User: The target is a PAS fold-4 domain-containing protein from Domibacillus, possibly just one domain of it: MDYTYKENNQNINNNTIDYKNLIAGPNRFVFKFVKKDNDFIHTFIEGEFLEKLGLSPSHIIGKSLHEFLPENQANQKHKFYELAWNGVPVNYEGYINGFHYLASLTPVVINSKIIEVNSIAIDITEYRKNSMKIQ
The starting design is a 92-residue minibinder: SDEEQKEKLKKLFEDLIEFEEYTKKQLKDDYKESKEDDDSDDDDIKQLEKFIKLNKIRLEYLKDMLKGVENGDDFDEINKKYIEKYMKVVKN

Predicted structure:
């Protein structure tokens, strides 16, 4: 029953990945950005993990990286954003407010053009703690 | 918990692989249509060829990341390997 219900909801839109199905859960958030002029503007961000990082959607949507991050962090992430906007999917790790996260950036191509980048950030704090203990 | 985090990361990469398989189908359909259309721009056809190459590399990358979660591999090493492959296509 739950499997059938989930598939029926997914049949509504076959033309784009629905990252909203990836939002559920306390350990991640989804975000999107587009290129405007020579910068990248966030158009969507949502997920419970965002609050743990001390970030708010109202301070990120409509903003570039430099408008809410320190310059060095913004410059570093901007390079990954440029790679994704040119069709190169990238992952990068970050650390904010005691949490390690993995961001995955995926370009969306429609009609031979990149129209946006879809992204997810996942809490990897426990994974990194175990990896560091082993190594 | 460690197992819970591992399962969430595996699910992420599984979902991304499914998305890239869908993108693969769309790119191949777009390419076929563009090759058959006399009015198609040569630059659009070249861009589609580039995206098809990138999509193929991206699927390999995501499968290695999924295996890396299972094996505890270093994500940074996987990223470095595939960034080099992507850049060869992007710079072409």
């Amino acid at each position: 029953m739950d499997y059938t219900y989930k598939e029926n909801n997914q049949n509504i839109n076959n033309n784009t990945i629905d990252y909203k199905n990836l939002i559920a859960g306390p350990n991640r958030f989804v975000f999107k950005f587009v290129k405007k002029d020579n910068d990248f503007i966030h158009t969507f961000i949502e997920g419970e993990f965002l609050e743990k990082l001390g970030l708010s959607p109202s301070h990120i949507i409509g903003k570039s990286l430099h408008e809410f991050l320190p310059e060095n962090q913004a410059n570093q992430k901007h390079k990954f954003y440029e790679l994704a906007w040119n069709g190169v999917p990238v992952n990068y790790e970050g650390y904010i407010n005691g949490f390690h996260y993995l961001a995955s950036l995926t370009p969306v191509v429609i009609n031979s053009k990149i129209i946006e980048v879809n992204s997810i950030a996942i809490d990897i704090t426990e994974y990194r703690k175990n990896s560091m203990k082993i190594q | 918990s460690d197992e819970e985090q591992k399962e969430k990361l595996k699910k992420l990469f599984e979902d991304l692989i499914e998305f890239e398989e869908y993108t693969k189908k769309q790119l191949k359909d777009d390419y076929k249509e563009s090759k058959e259309d006399d009015d198609s721009d040569d630059d659009d056809i070249k861009q589609l060829e580039k995206f098809i190459k990138l999509n193929k590399i991206r699927l390999e990358y995501l499968k290695d990341m999924l295996k890396g979660v299972e094996n505890g591999d270093d994500f940074d090493e996987i990223n470095k390997k595939y960034i080099e492959k992507y850049m060869k296509v992007v710079k072409n």
What is the site like?

Reply: It spans target strands carrying R28, N91, S104, T106, V109, I120 and I122, loop residues such as P89 and S112, and a helix bearing Y127 and N130. All structures and binding effects here are predictions and may be mistaken. Each design is compared with the template, the best design so far.

User: What do L12F and L16V do in the binder's helix 1?

Reply: They are predicted to strengthen binding greatly, and this design becomes the template. The starting binder has no reliable placement on the target. Now F12 rests against the target's R28, I120 and I122, while V16 grazes S104 and I120. A broad aromatic ring plausibly suits that largely hydrophobic surface, though neither mutation is tested alone.

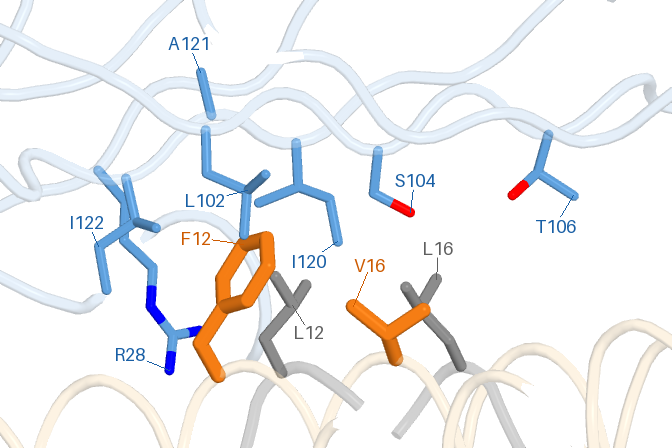
L12F and L16V near the target's R28, I120 and I122, with old side chains gray, new ones orange and target residues blue. In every panel, a dashed line is a polar contact in that particular model; the text follows the consensus of the predictions, so the two can differ.

User: What about Y22N in helix 1 with D44Q in helix 2?

Reply: Predicted affinity is essentially unchanged, so the template stays. Position 22 loses its contact with the target's T16. Q44 still touches the target's S112, without the aspartate's hydrogen bond, and binder F19 picks up target L22. Neither lost interaction seems essential.

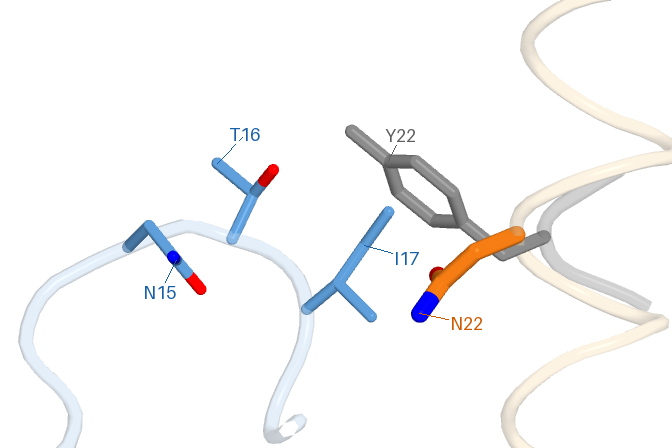
Y22N beside the target's N15, T16 and I17.

User: And R58I, in helix 2?

Reply: It is expected to reduce affinity sharply and is dropped. R58 lies against the target's P89 and hydrogen-bonds to N91 and S104; with isoleucine, the binder has no dependable pose. A short, branched side chain probably cannot cover the same surface, and it cannot make those bonds.

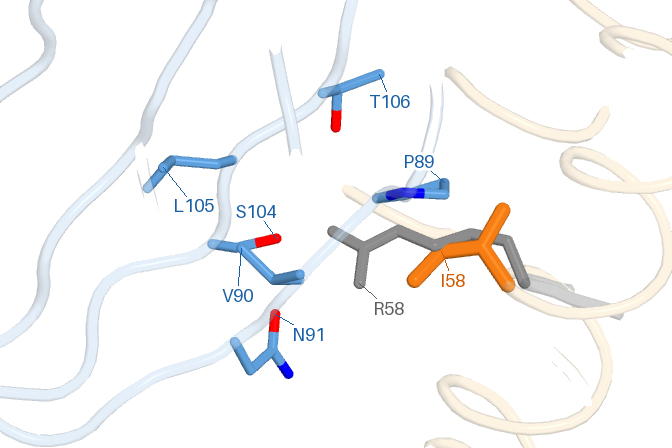
R58I, laid onto the template's pose, near the target's P89, N91 and S104.

User: How does K8Y fare in helix 1?

Reply: It comes out level in the prediction and is not kept. K8 only brushes the target's N27 and I122, whereas tyrosine settles against P26 and N27. Added contact at this apparently peripheral spot seems to count for little.

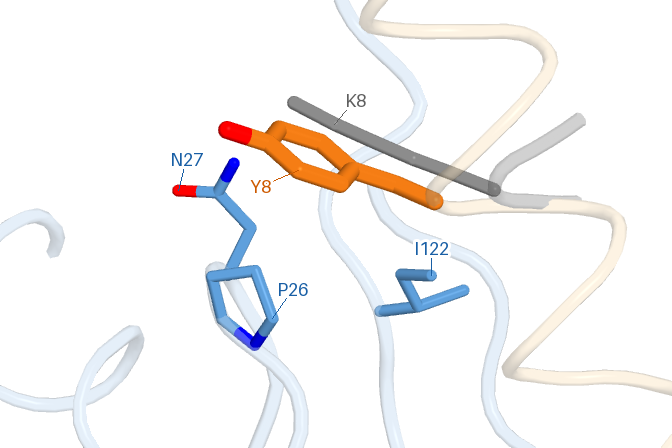
K8Y with the target's P26, N27 and I122.

User: What happens with Y22M and L27E in helix 1, plus F51L in helix 2?

Reply: Predicted affinity falls, and the template stands. M22 only skims the target around T16, where tyrosine sat firmly. E27 keeps little of leucine's contact with the target's V109. F51 spans the target's G87, V109 and I114, but L51 reaches only V109, and binder D44 loses its hydrogen bond to S112. Thinner hydrophobic cover around V109 is a likely cause, though the mutations are not separated.

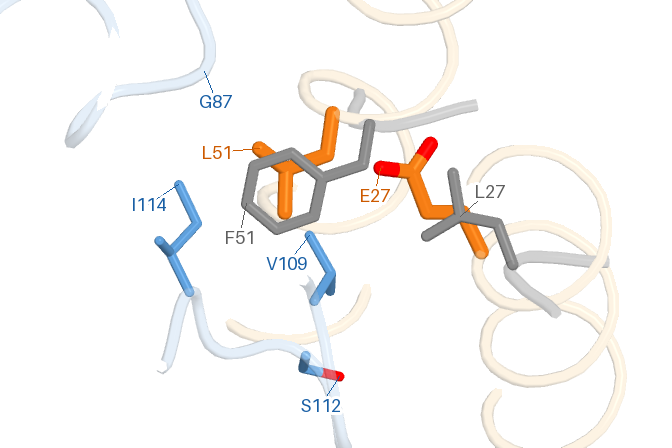
F51L and L27E around the target's G87, V109 and I114.

User: What about D2N, F12V and E20F, all in helix 1?

Reply: This design comes out far behind in the prediction and is discarded. No trustworthy pose remains. In the template, D2 hydrogen-bonds to the target's N130, E20 does so to T106, and F12 covers R28, I120 and I122. Losing the ring is a reasonable suspect, since the start also lacks both that ring and a settled pose, but the other mutations may contribute.

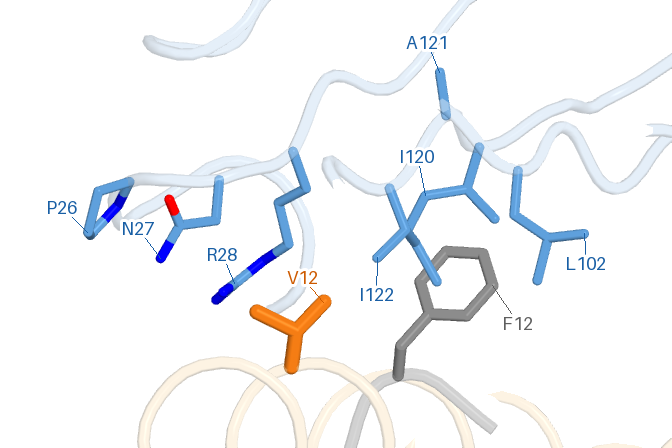
F12V facing the target's R28, I120 and I122.

User: And F19S in helix 1 with R58W in helix 2?

Reply: The pair is predicted to weaken binding severely, so neither is kept. The binder's placement becomes uncertain. Serine removes the ring lying on the target's T106, while tryptophan replaces the arginine bonded to N91 and S104 and may be too bulky there. Either could be responsible.

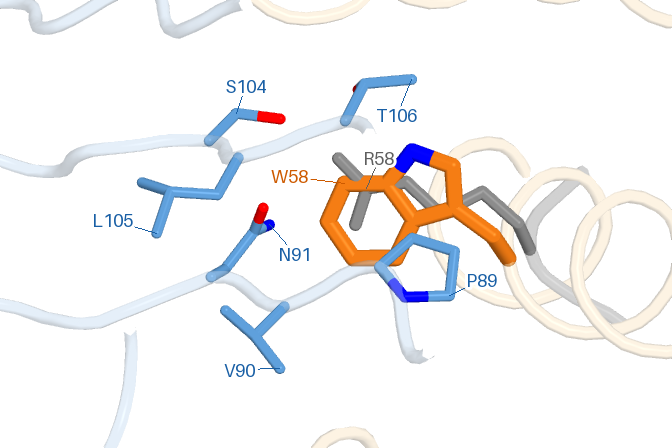
R58W, superimposed on the template's pose, by the target's P89, N91 and S104.

User: What does L9V do in helix 1?

Reply: It leaves predicted affinity about the same, and L9 stays. Leucine touches the target's I122 and Y127; valine retains Y127, while binder F12 gains contact with target L102. A smaller hydrophobic residue appears tolerable, perhaps because the nearby ring compensates.

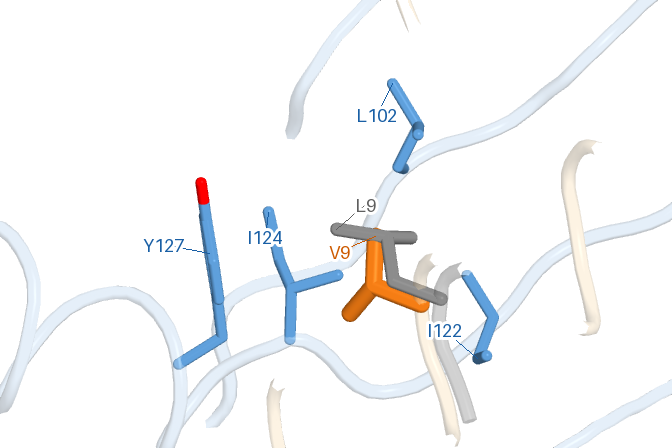
L9V among the target's L102, I122 and Y127.

User: How about E20N, in the same helix?

Reply: Predicted affinity rises, making this the new template. E20 hydrogen-bonds to the target's T106, whereas N20 only just reaches it. Meanwhile, binder R58 gains hydrogen bonds to T106 and the target's L105 backbone, binder F19 meets target L22, and binder D44 loses its bond to S112. The shorter, neutral side chain may leave T106 more available to R58, so the benefit could be indirect.

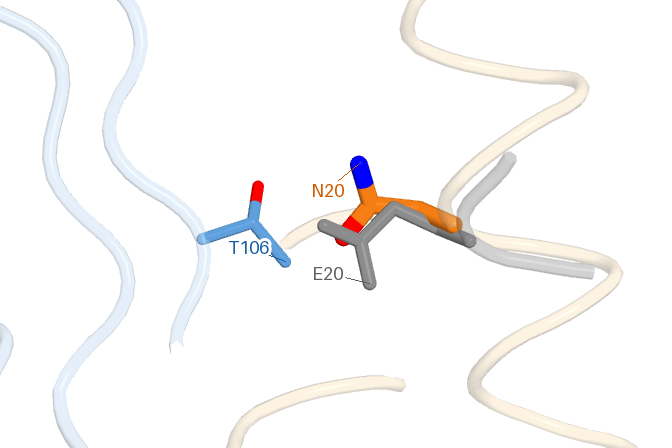
E20N next to the target's T106.

User: What comes of F51Y and R58L in helix 2, with F75Y in helix 3?

Reply: They are expected to reduce affinity substantially and are set aside. Y51 keeps phenylalanine's contacts with the target's G87, V109 and I114, but Y75 loosens against Y127. L58 still touches the target's P89, yet gives up arginine's hydrogen bonds to N91, S104, T106 and the V90 and L105 backbones. That uncompensated loss echoes R58I, although the tyrosines may also carry a cost.

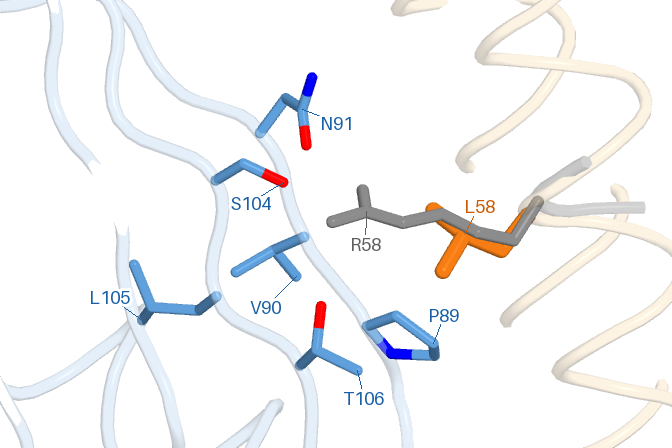
R58L with the target's P89, N91, S104 and T106.

User: And D2L in helix 1, R58F in helix 2 and D74T in a loop?

Reply: The design comes out far ahead in the prediction and takes over as template. L2 rests on the target's N130 instead of hydrogen-bonding to it, and position 74 still only grazes Q135. F58 gives up arginine's hydrogen bonds but lies across the target's P89, V90 and N91. In the binder's helix 3, Y82 gains a hydrogen bond to the P89 backbone and Y86 meets target L83. Binder D76 loses both a salt bridge with target R128 and an unfavorable approach to E93.

User: Why might phenylalanine differ from the other replacements at 58?

Reply: Its flat ring may cover this surface better than isoleucine or leucine, without tryptophan's bulk. That is an inference, since the gain belongs to all three mutations together.

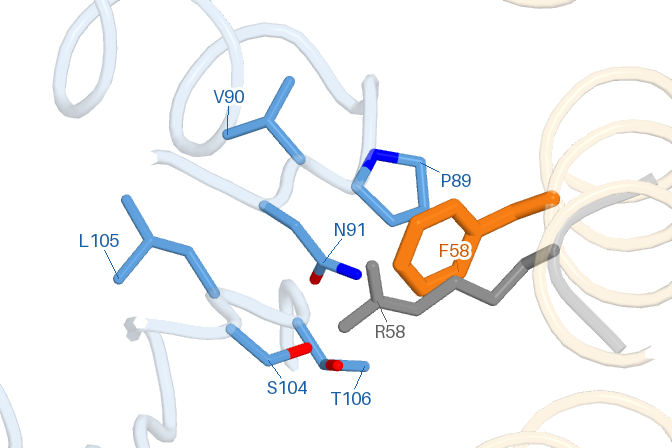
R58F alongside the target's P89, V90 and N91.

User: What about F19Y and Y22K in helix 1, with D64E in helix 2?

Reply: They are predicted to weaken binding, so the template holds. Y19 keeps phenylalanine's contacts with the target's T106 and N118, adding contact with L22 and a hydrogen bond to N118. Y22 has no lasting target contact in this template, and K22 merely brushes I17. Position 64 stays clear of the target either way. These contacts do not explain the decline.

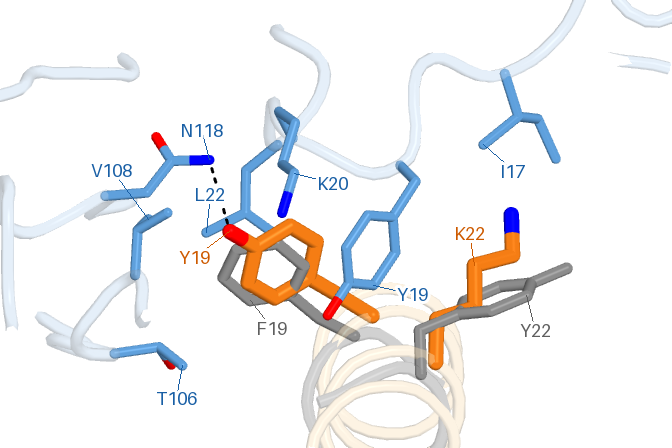
F19Y and Y22K near the target's I17, L22, T106 and N118.

User: How do Y22E, D44E and Y82R fare, one in each helix?

Reply: Predicted affinity falls steeply, and none is carried forward. The design has no convincing pose. In the template, Y22 makes no stable contact, D44 touches the target's S112, and Y82 hydrogen-bonds to the P89 backbone. Since positions 22 and 44 tolerate neutral replacements earlier, losing Y82 is a plausible cause, but the new glutamates could matter too.

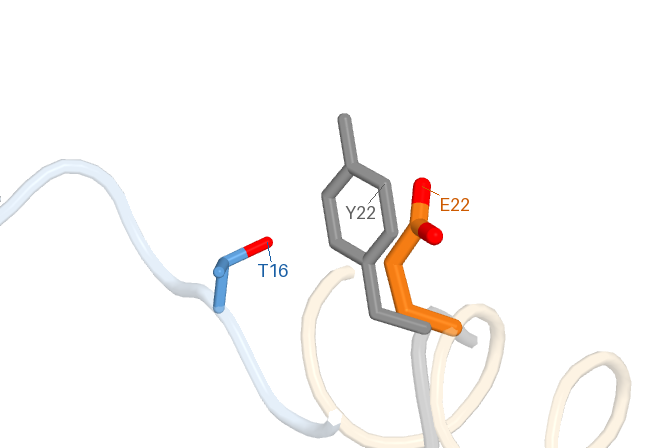
Y22E, placed on the template's pose, near the target's T16.

User: And L9Q with Q26R, both in helix 1?

Reply: This design comes out behind in the prediction and is not adopted. L9 here contacts the target's I122, I124 and Y127, while Q9 holds only Y127. R26, like glutamine, just skims the target near V109. Binder K8 gains contact with N27, but binder Y82 and Y86 lose their hold on P89 and L83. Given that valine is tolerated at 9, glutamine's polarity may matter more than the lost reach, though Q26R could share the blame.

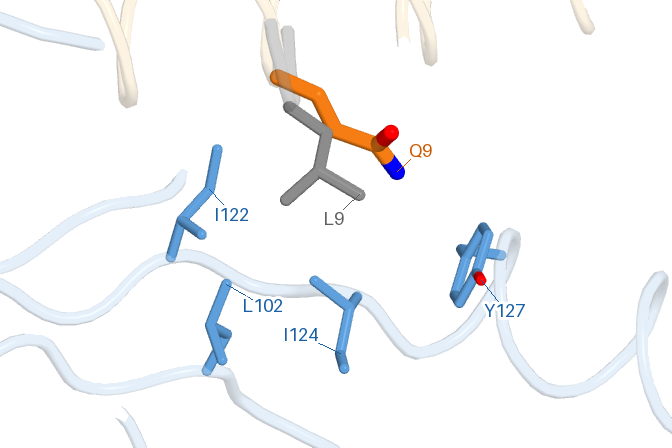
L9Q beside the target's I122, I124 and Y127.

User: What do D15Y and F19M in helix 1 do alongside F51I in helix 2?

Reply: They are expected to reduce affinity greatly and are rejected. The binder shifts position. D15's salt bridge with the target's R28 disappears, and Y15 meets target Y19 instead. M19 no longer holds the target's T106 and N118, nor does I51 hold G87, V109 and I114. Binder F12 also loses A121, and binder D44 loses S112. Removing a charge pair and both rings probably costs too much anchoring, though their shares are unknown.

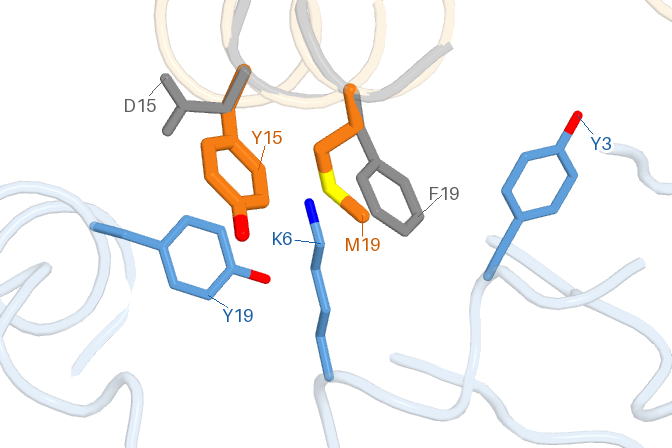
F19M and D15Y, with the old binder laid onto the new pose, near the target's Y3, K6 and Y19.

User: What about T23L, in helix 1?

Reply: Predicted affinity hardly moves, so T23 remains. Threonine lightly touches the target's T106 and P107, whereas leucine sits against V108, and binder Y22 gains a hydrogen bond to the target's K20 backbone. The new contacts bring no clear benefit.

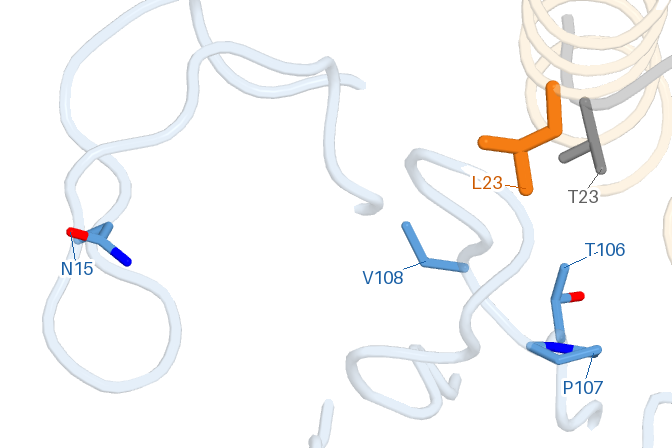
T23L by the target's T106, P107 and V108.

User: Which design is best overall?

Reply: The one carrying D2L, L12F, L16V, E20N, R58F and D74T. It comes out far ahead of the start in the prediction, with a confidently modelled interface: SLEEQKEKLKKFFEDVIEFNEYTKKQLKDDYKESKEDDDSDDDDIKQLEKFIKLNKIFLEYLKDMLKGVENGDTFDEINKKYIEKYMKVVKN

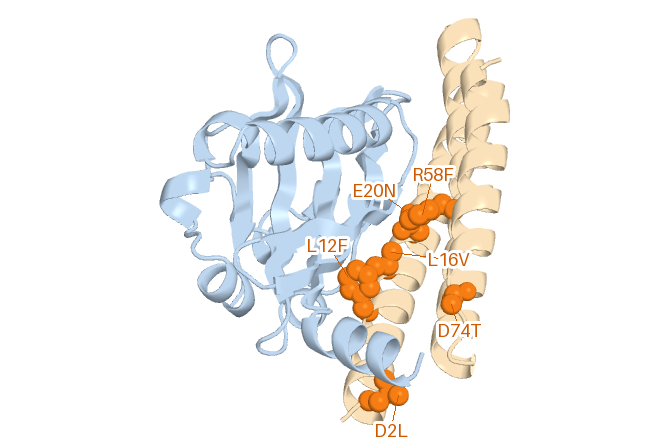
The final complex, with the target pale blue, the binder pale orange and side chains that differ from the start as orange spheres.

User: What does this target want from a binder?

Reply: The predictions favor broad hydrophobic cover, with aromatic rings at key positions. Binder F12 lies over the target's L102, I120 and I122, supported by L9 and a small V16. F19 covers T106 and N118, F51 and L27 cover the V109 patch, and F58 spans P89 to N91. Toward the target's helices, binder L2 meets N130, F75 meets Y127 and Y86 meets L83.

The favored polar partners are binder D15 for target R28, Y82 for the P89 backbone, and a neutral N20 for T106, to which it hydrogen-bonds in the final model.

The predictions argue against aliphatic residues at 58, smaller replacements for the rings at 12, 19 and 51, and polar residues at 9 or 27, although most of that evidence comes from combined mutations. Extra bulk at 8 or 23 adds contact without a predicted gain in affinity.